The target is a DUF5783 family protein from Halomicroarcula laminariae.

Target sequence: MTDFDPEQFEDKYANYFPQLQKAYQQAFEVMNDRYDSELVHAIDQQILNESEPFYDDDQGFYVELPESPVDRLTAIIVDDEKLSTVLEEYVGQIETELHDIFGVER

Starting nanobody sequence: QVQLVESGGGLVQAGGSLRLSCAASGFTVSDYNNHWYRQAPGKEREWVAAITKSGGETHYADSVKGRFTISRDNAKNTVYLQMNSLKPEDTAVYYCNVSDNLFGSPGDTYWGQGTQVTVSS

Structure prediction before any mutation:
């Protein structure tokens, strides 16, 4: 468990890169065990590569996706509704891992 | 064959400068986020700097911010780390790495073999 300082999260990559890395990697492992590995890799590589984690005192940790995230996936053919569902779950898993790693209640 | 080769390390006096190179073959560096890490004897490997796939963002560890600059030359398929105002605390083996996700997704991470930087007082 990491001592979390919201002011230090304003420079999050300088202060918390290993924790951010752990959160994304643990979420990847959960999703990769739950869904088709090719789909999870494509989401990570084509959508989440431009995502950004943030913190807000009221919301806690949240992840912003790039614009038009569903349209960014080109490595695999998948139904848009299924992609949206899996992506939402994956983002939720990253947010869960962030809360757990930093010790912040959701 | 996919390969990353670091070079440019050496012995330098405190306050001096070095430029490290990470030459890639078998893939295009601009398809990935590029990182530098370092590892001092008896310590865990620590992240130093990143440049995004697009080249539009650079990020630095607090201990090197303002002194080190990551850059990339796509024509030479090479990533650089310009290290200025070197301190003895910067002594380490420096490694380059690429990743699909800025945080290094497990499936597509490549590492170089490292180059030694020694900063004498």
């Amino acid at each position: 468990m990491t001592d979390f300082d919201p002011e230090q999260f304003e420079d999050k990559y300088a202060n918390y890169f290993p924790q951010l890395q752990k959160a994304y990697q643990q979420a990847f492992e959960v999703m990769n065990d739950r869904y088709d590995s090719e789909l999870v890799h494509a989401i990570d590589q084509q959508i989440l590569n431009e995502s950004e984690p943030f913190y807000d005192d009221d919301q806690g940790f949240y992840v912003e996706l790039p614009e038009s995230p569903v349209d960014r996936l080109t490595a695999i053919i998948v139904d848009d509704e299924k992609l949206s569902t899996v992506l939402e779950e994956y983002v939720g898993q990253i947010e869960t891992e962030l809360h757990d790693i930093f010790g912040v209640e959701r | 064959q996919v390969q990353l080769v670091e070079s440019g390390g050496g012995l330098v006096q405190a306050g001096g400068s070095l430029r490290l190179s990470c030459a890639a073959s078998g893939f295009t560096v601009s398809d990935y986020n590029n990182h530098w890490y370092r590892q001092a004897p008896g310590k865990e490997r620590e992240w130093v700097a990143a440049i995004t796939k697009s080249g539009g963002e650079t990020h630095y560890a607090d201990s090197v911010k303002g002194r080190f600059t990551i850059s990339r030359d796509n024509a030479k398929n090479t990533v650089y780390l310009q290290m200025n105002s070197l301190k003895p605390e910067d002594t380490a083996v420096y490694y380059c790495n690429v990743s699909d996700n800025l945080f290094g997704s497990p499936g597509d991470t490549y590492w170089g073999q490292g180059t030694q930087v020694t900063v004498s007082s």

All structures and binding outcomes here are computed predictions, not measurements.

In round 1, with N101->Y in the binder's CDR3, the modelled complex seems more loosely bound. N101 hydrogen-bonds to target D44, whereas the variant has no reliable placement on the target. A bulky ring probably cannot reproduce this short polar contact, and the starting sequence remains the working design.

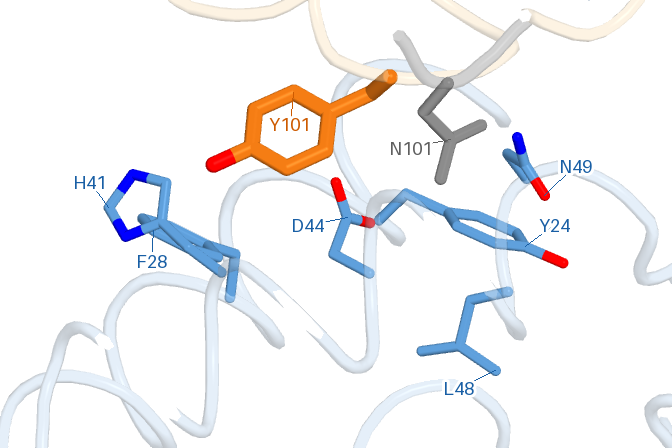
N101->Y near target Y24, D44 and N49, with the old side chain gray, the new one orange and target residues blue. Each close-up shows one of several predicted models, with close polar atoms joined by dashes; only those that persist from model to model count as bonds in the text.

In round 2, the variant with N101->G and F103->Y is predicted to perform worse than the working design. Binder F103 lies against target Y13, F17, L20, Q21 and Y24, a largely nonpolar patch. The variant's position is uncertain, but glycine removes the side chain that bonds to target D44, and tyrosine may bury a hydroxyl without a partner.

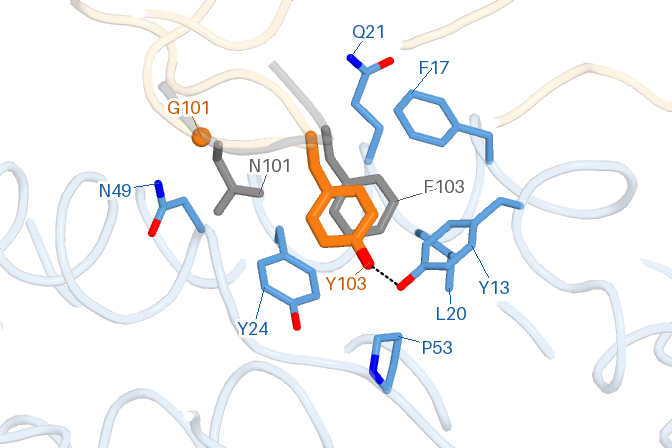
F103->Y and N101->G near target Y13, F17, L20, Q21 and Y24.

In round 3, with D100->E, F103->V and P106->S, predicted engagement of the target wanes. Binder D100 rests against target Q45, and binder P106 against target Q25 and F28. No dependable arrangement emerges for the variant. Valine may underfill the nonpolar patch and serine may loosen the loop, but the three effects cannot be separated.

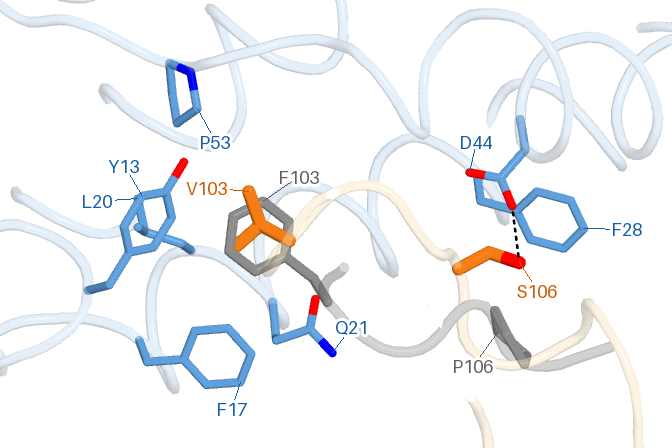
F103->V and P106->S near target F17, L20, Q21 and F28.

In round 4, N101->I and D108->E make predicted binding weaker. The original residues hydrogen-bond to target D44 and Q45, respectively, and the new contacts are unresolved. Isoleucine has no polar group to offer, while the longer glutamate may overshoot its partner.

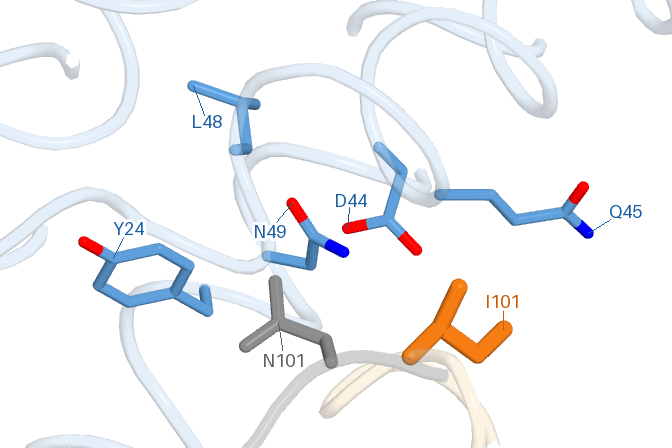
N101->I, laid onto the earlier design's pose, near target Y24, D44 and Q45.

In round 5 simulations, the variant with D100->L and L102->F binds far more favorably than the working design. Binder L100 keeps the packing against target Q45, and binder F102 reaches both Y13 and F17 of the target, where leucine meets only Y13. The broader aromatic contact and the removal of a charge from a packed position may both help. Both mutations are carried forward.

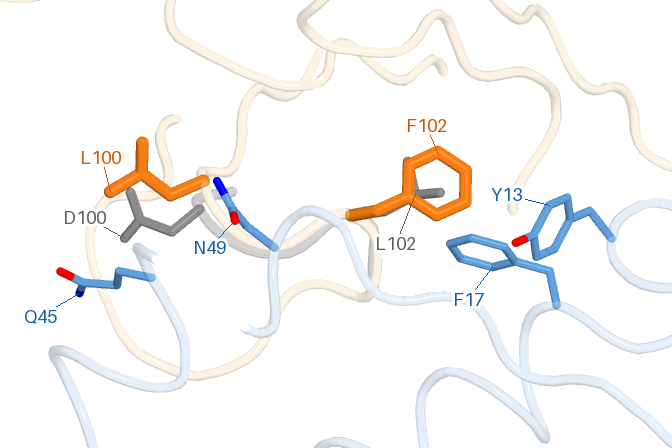
L102->F and D100->L near target Y13, F17, Q45 and N49.

In round 6, with F102->Y and G107->F, the modelled complex seems far more loosely bound, and the binder finds no settled position. The added hydroxyl may disturb packing against target Y13 and F17. Alternatively, binder G107, which only grazes target Q45, may give the loop a shape that phenylalanine cannot adopt.

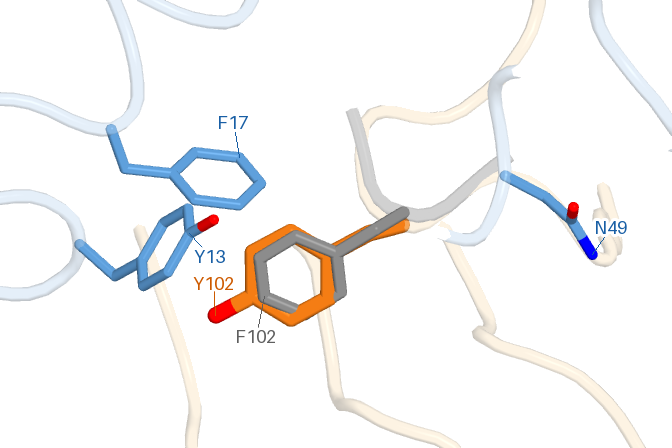
F102->Y near target Y13, F17 and N49.

In round 7, the variant with K53->R, F102->S and G107->S is predicted to perform far worse than the working design. Binder K53, in CDR2, only brushes target N49, and binder G107 is similarly peripheral. Losing the ring that covers target Y13 and F17 is therefore a plausible cause, although the variant cannot be placed well enough to check.

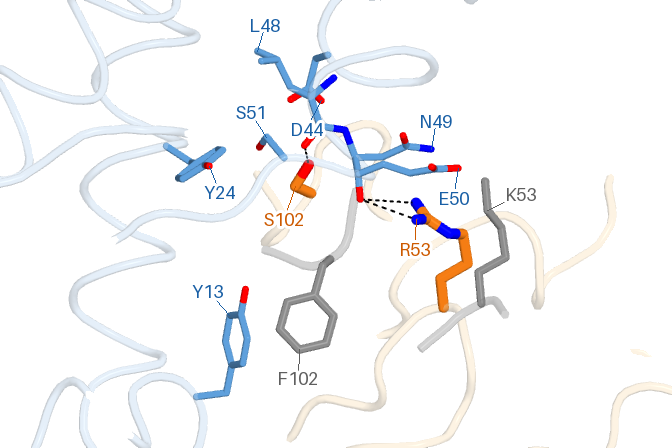
F102->S and K53->R near target Y13, N49 and E50.

In round 8, with E57->R in CDR2, predicted engagement of the target intensifies. Neither side chain makes a lasting target contact, so direct contacts do not explain the gain. Elsewhere, binder N33 and the F102 backbone gain hydrogen bonds to target N49, while binder F103 gains a backbone bond to target Q25 and loses its packing against target P53. The charge reversal may subtly reseat the binder. R57 joins the working design.

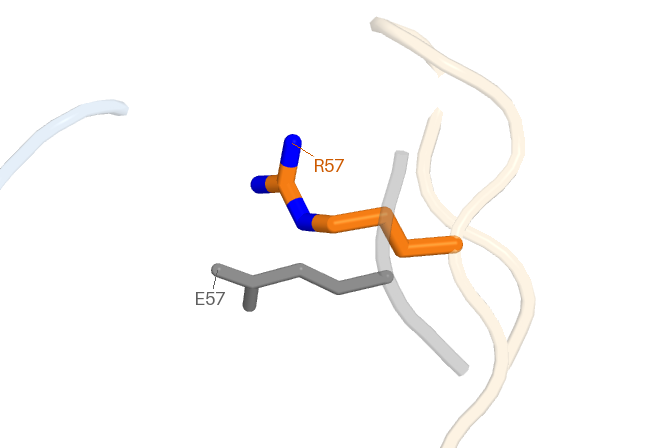
E57->R, with no target residue close enough to be drawn.

In round 9, N33->K in CDR1 makes predicted binding much weaker. The binder's asparagine hydrogen-bonds to target N49, and the lysine variant has no trustworthy bound structure. This site appears to suit a compact neutral amide better than a long, charged side chain.

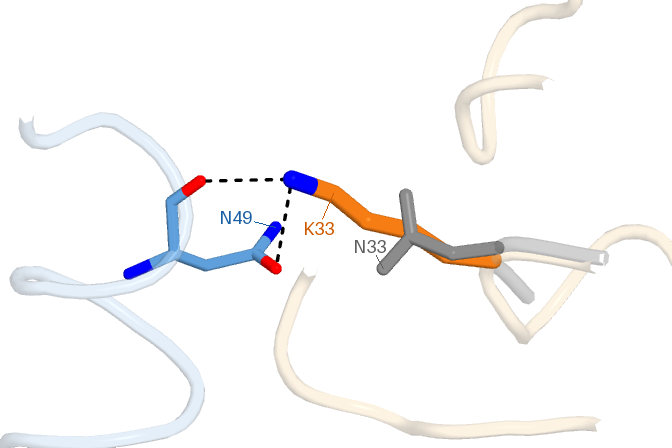
N33->K near target N49.

In round 10 simulations, the G104->I variant binds far less favorably than the working design. The glycine backbone hydrogen-bonds to target Q25, whereas isoleucine merely skims target Q21. The backbone bond from binder F103 to target Q25 also disappears, suggesting that a branched side chain keeps this stretch of CDR3 from approaching closely.

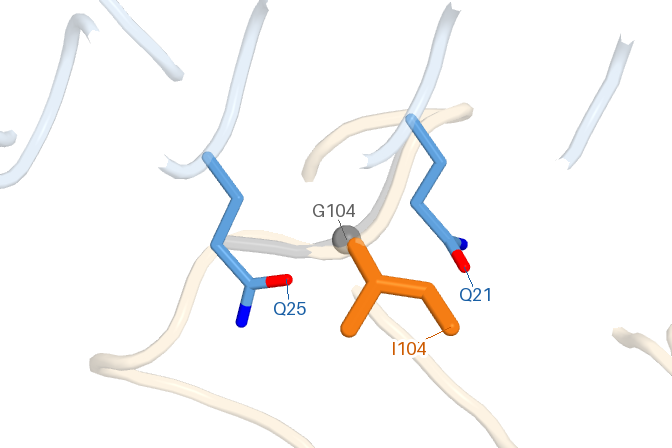
G104->I near target Q21 and Q25.

In round 11, with K53->R, N101->S and F103->L, the modelled complex seems far more tightly bound. Binder R53 replaces lysine's marginal contacts with a hydrogen bond to the backbone of target Q45. Binder S101 keeps a hydrogen bond to target D44, though it gives up asparagine's packing and its bond to that residue's backbone. Binder L103 still covers target F17, L20, Q21 and Y24, but loses target Y13 and its own backbone bonds to target Q21 and Q25.

Nearby, binder S105 now bonds to target D44 through its backbone instead of its side chain, and binder P106 leaves target F28. A new CDR2 anchor and a better-fitting CDR3 may outweigh the losses, but no single mutation can be credited. All three are carried forward.

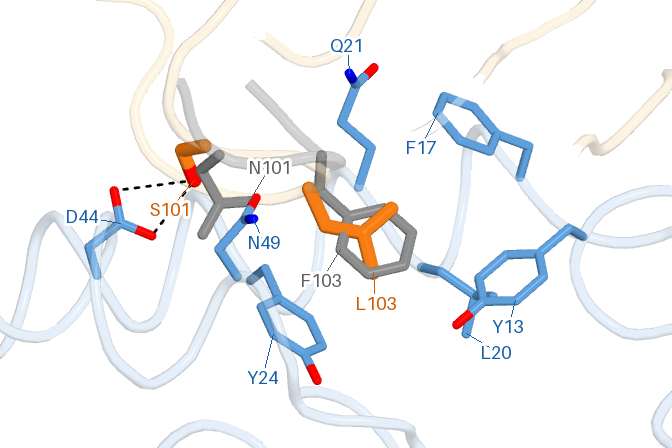
F103->L and N101->S near target F17, L20, Q21, Y24 and D44.

In round 12, the variant with S54->D and T109->S is predicted to perform about on par with the working design. Binder S54 hydrogen-bonds to target E50, while aspartate lies against that residue and brings like charges together. Binder position 109 has no persistent target contact in either form. Neither mutation is kept.

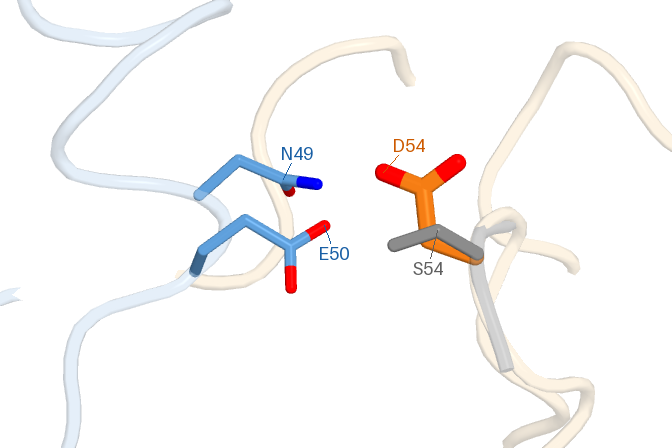
S54->D near target N49 and E50.

In round 13, with F102->L, G104->N and S105->I, predicted engagement of the target falls sharply. The original residues together pack against target Y13, F17 and F28, and their backbones bond to target N49, Q25 and D44. The variant's contacts are uncertain, but removing a ring while enlarging two small residues could distort this whole segment.

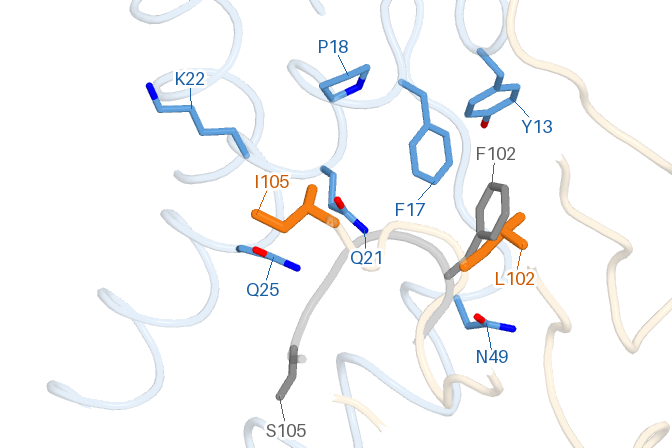
F102->L and S105->I, laid onto the earlier design's pose, near target Y13, F17, Q21 and Q25.

In round 14, S54->D alone makes predicted binding essentially no different. Again the hydrogen bond to target E50 gives way to packing between two acidic side chains. The contacts do not explain why this costs so little, and the working design retains serine.

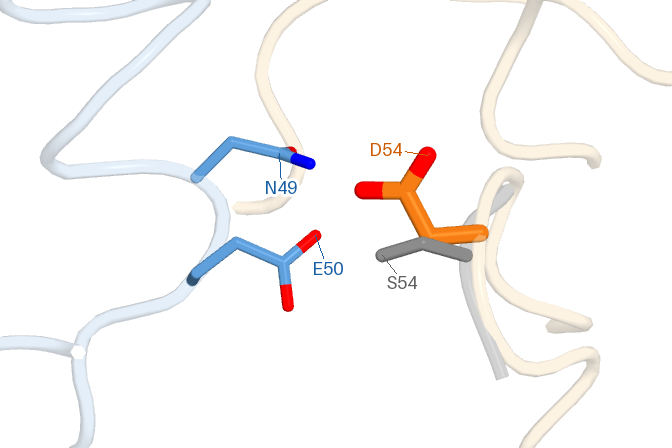
S54->D beside target N49 and E50.

In round 15 simulations, the variant with L100->R and L103->A binds far less favorably than the working design and has no well-defined orientation. Arginine puts a long, charged group where leucine meets target Q45. Alanine is probably too small to span target F17, L20, Q21 and Y24, so either change could be responsible.

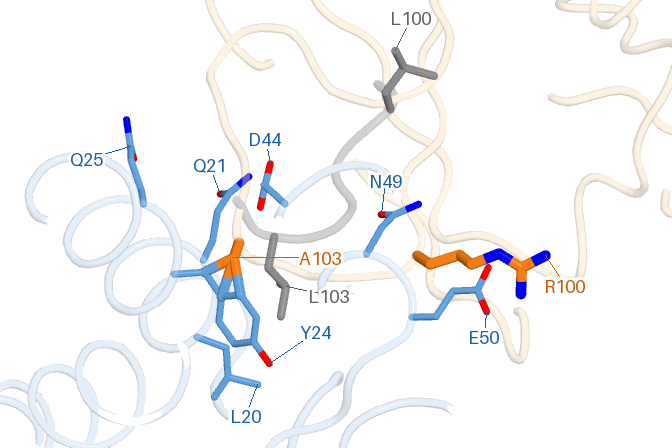
L103->A and L100->R near target L20, Q21, Y24 and D44.

In round 16, with L100->V, S101->R and G104->D, the modelled complex seems far more loosely bound, and its geometry is unreliable. Valine has less reach toward target Q45, arginine may be too large beside target D44 despite their opposite charges, and aspartate replaces the glycine that approaches target Q25. None is kept.

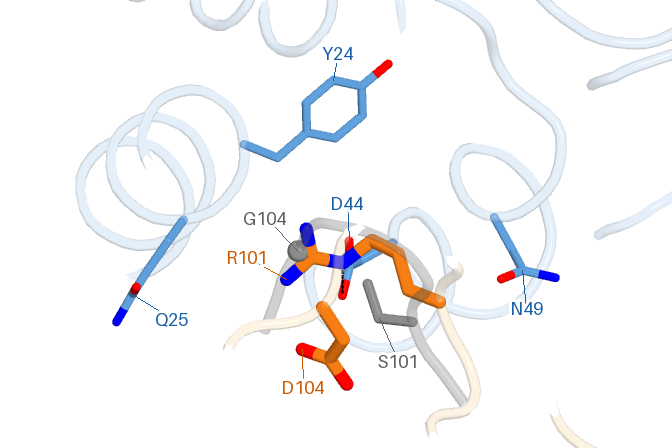
S101->R and G104->D near target Y24, Q25, D44 and N49.

The best design comes from round 11 and carries K53->R, E57->R, D100->L, N101->S, L102->F and F103->L. It is predicted to bind far better than the starting nanobody, with a confidently modelled interface.

Final sequence: QVQLVESGGGLVQAGGSLRLSCAASGFTVSDYNNHWYRQAPGKEREWVAAITRSGGRTHYADSVKGRFTISRDNAKNTVYLQMNSLKPEDTAVYYCNVSLSFLGSPGDTYWGQGTQVTVSS

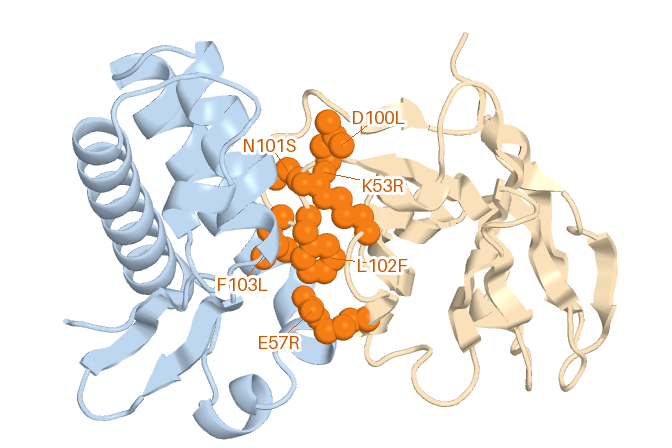
The whole final complex, with the target pale blue, the binder pale orange and side chains that differ from the start as orange spheres.

The predictions favor a CDR3 that lays nonpolar side chains on the target's helices: binder L100 on target Q45, binder F102 on target Y13 and F17, and binder L103 across target F17, L20, Q21 and Y24. Small residues supply the close hydrogen bonds, with binder S101 and the S105 backbone meeting target D44, and the binder's G104 backbone meeting target Q25. Binder P106 and D108 add contacts to target Q25 and Q45, respectively.

Around this loop, the favored design has polar side chains at N33, R53 and S54 that bond to target N49, Q45 and E50, respectively, although position 54 also tolerates aspartate. Arginine is preferred to glutamate at binder position 57, apparently indirectly. Binder H35, Y37, W47, H59, D62 and K65 contact the target between D11 and Q21 and are untested.

The predictions most clearly disfavor lysine at binder position 33, tyrosine at 101 and isoleucine at 104, each tested alone. Combined mutations suggest, less firmly, avoiding bulk or loss of polarity at 101, small or hydroxyl-bearing residues at 102 and 103, and other replacements for the glycines at 104 and 107.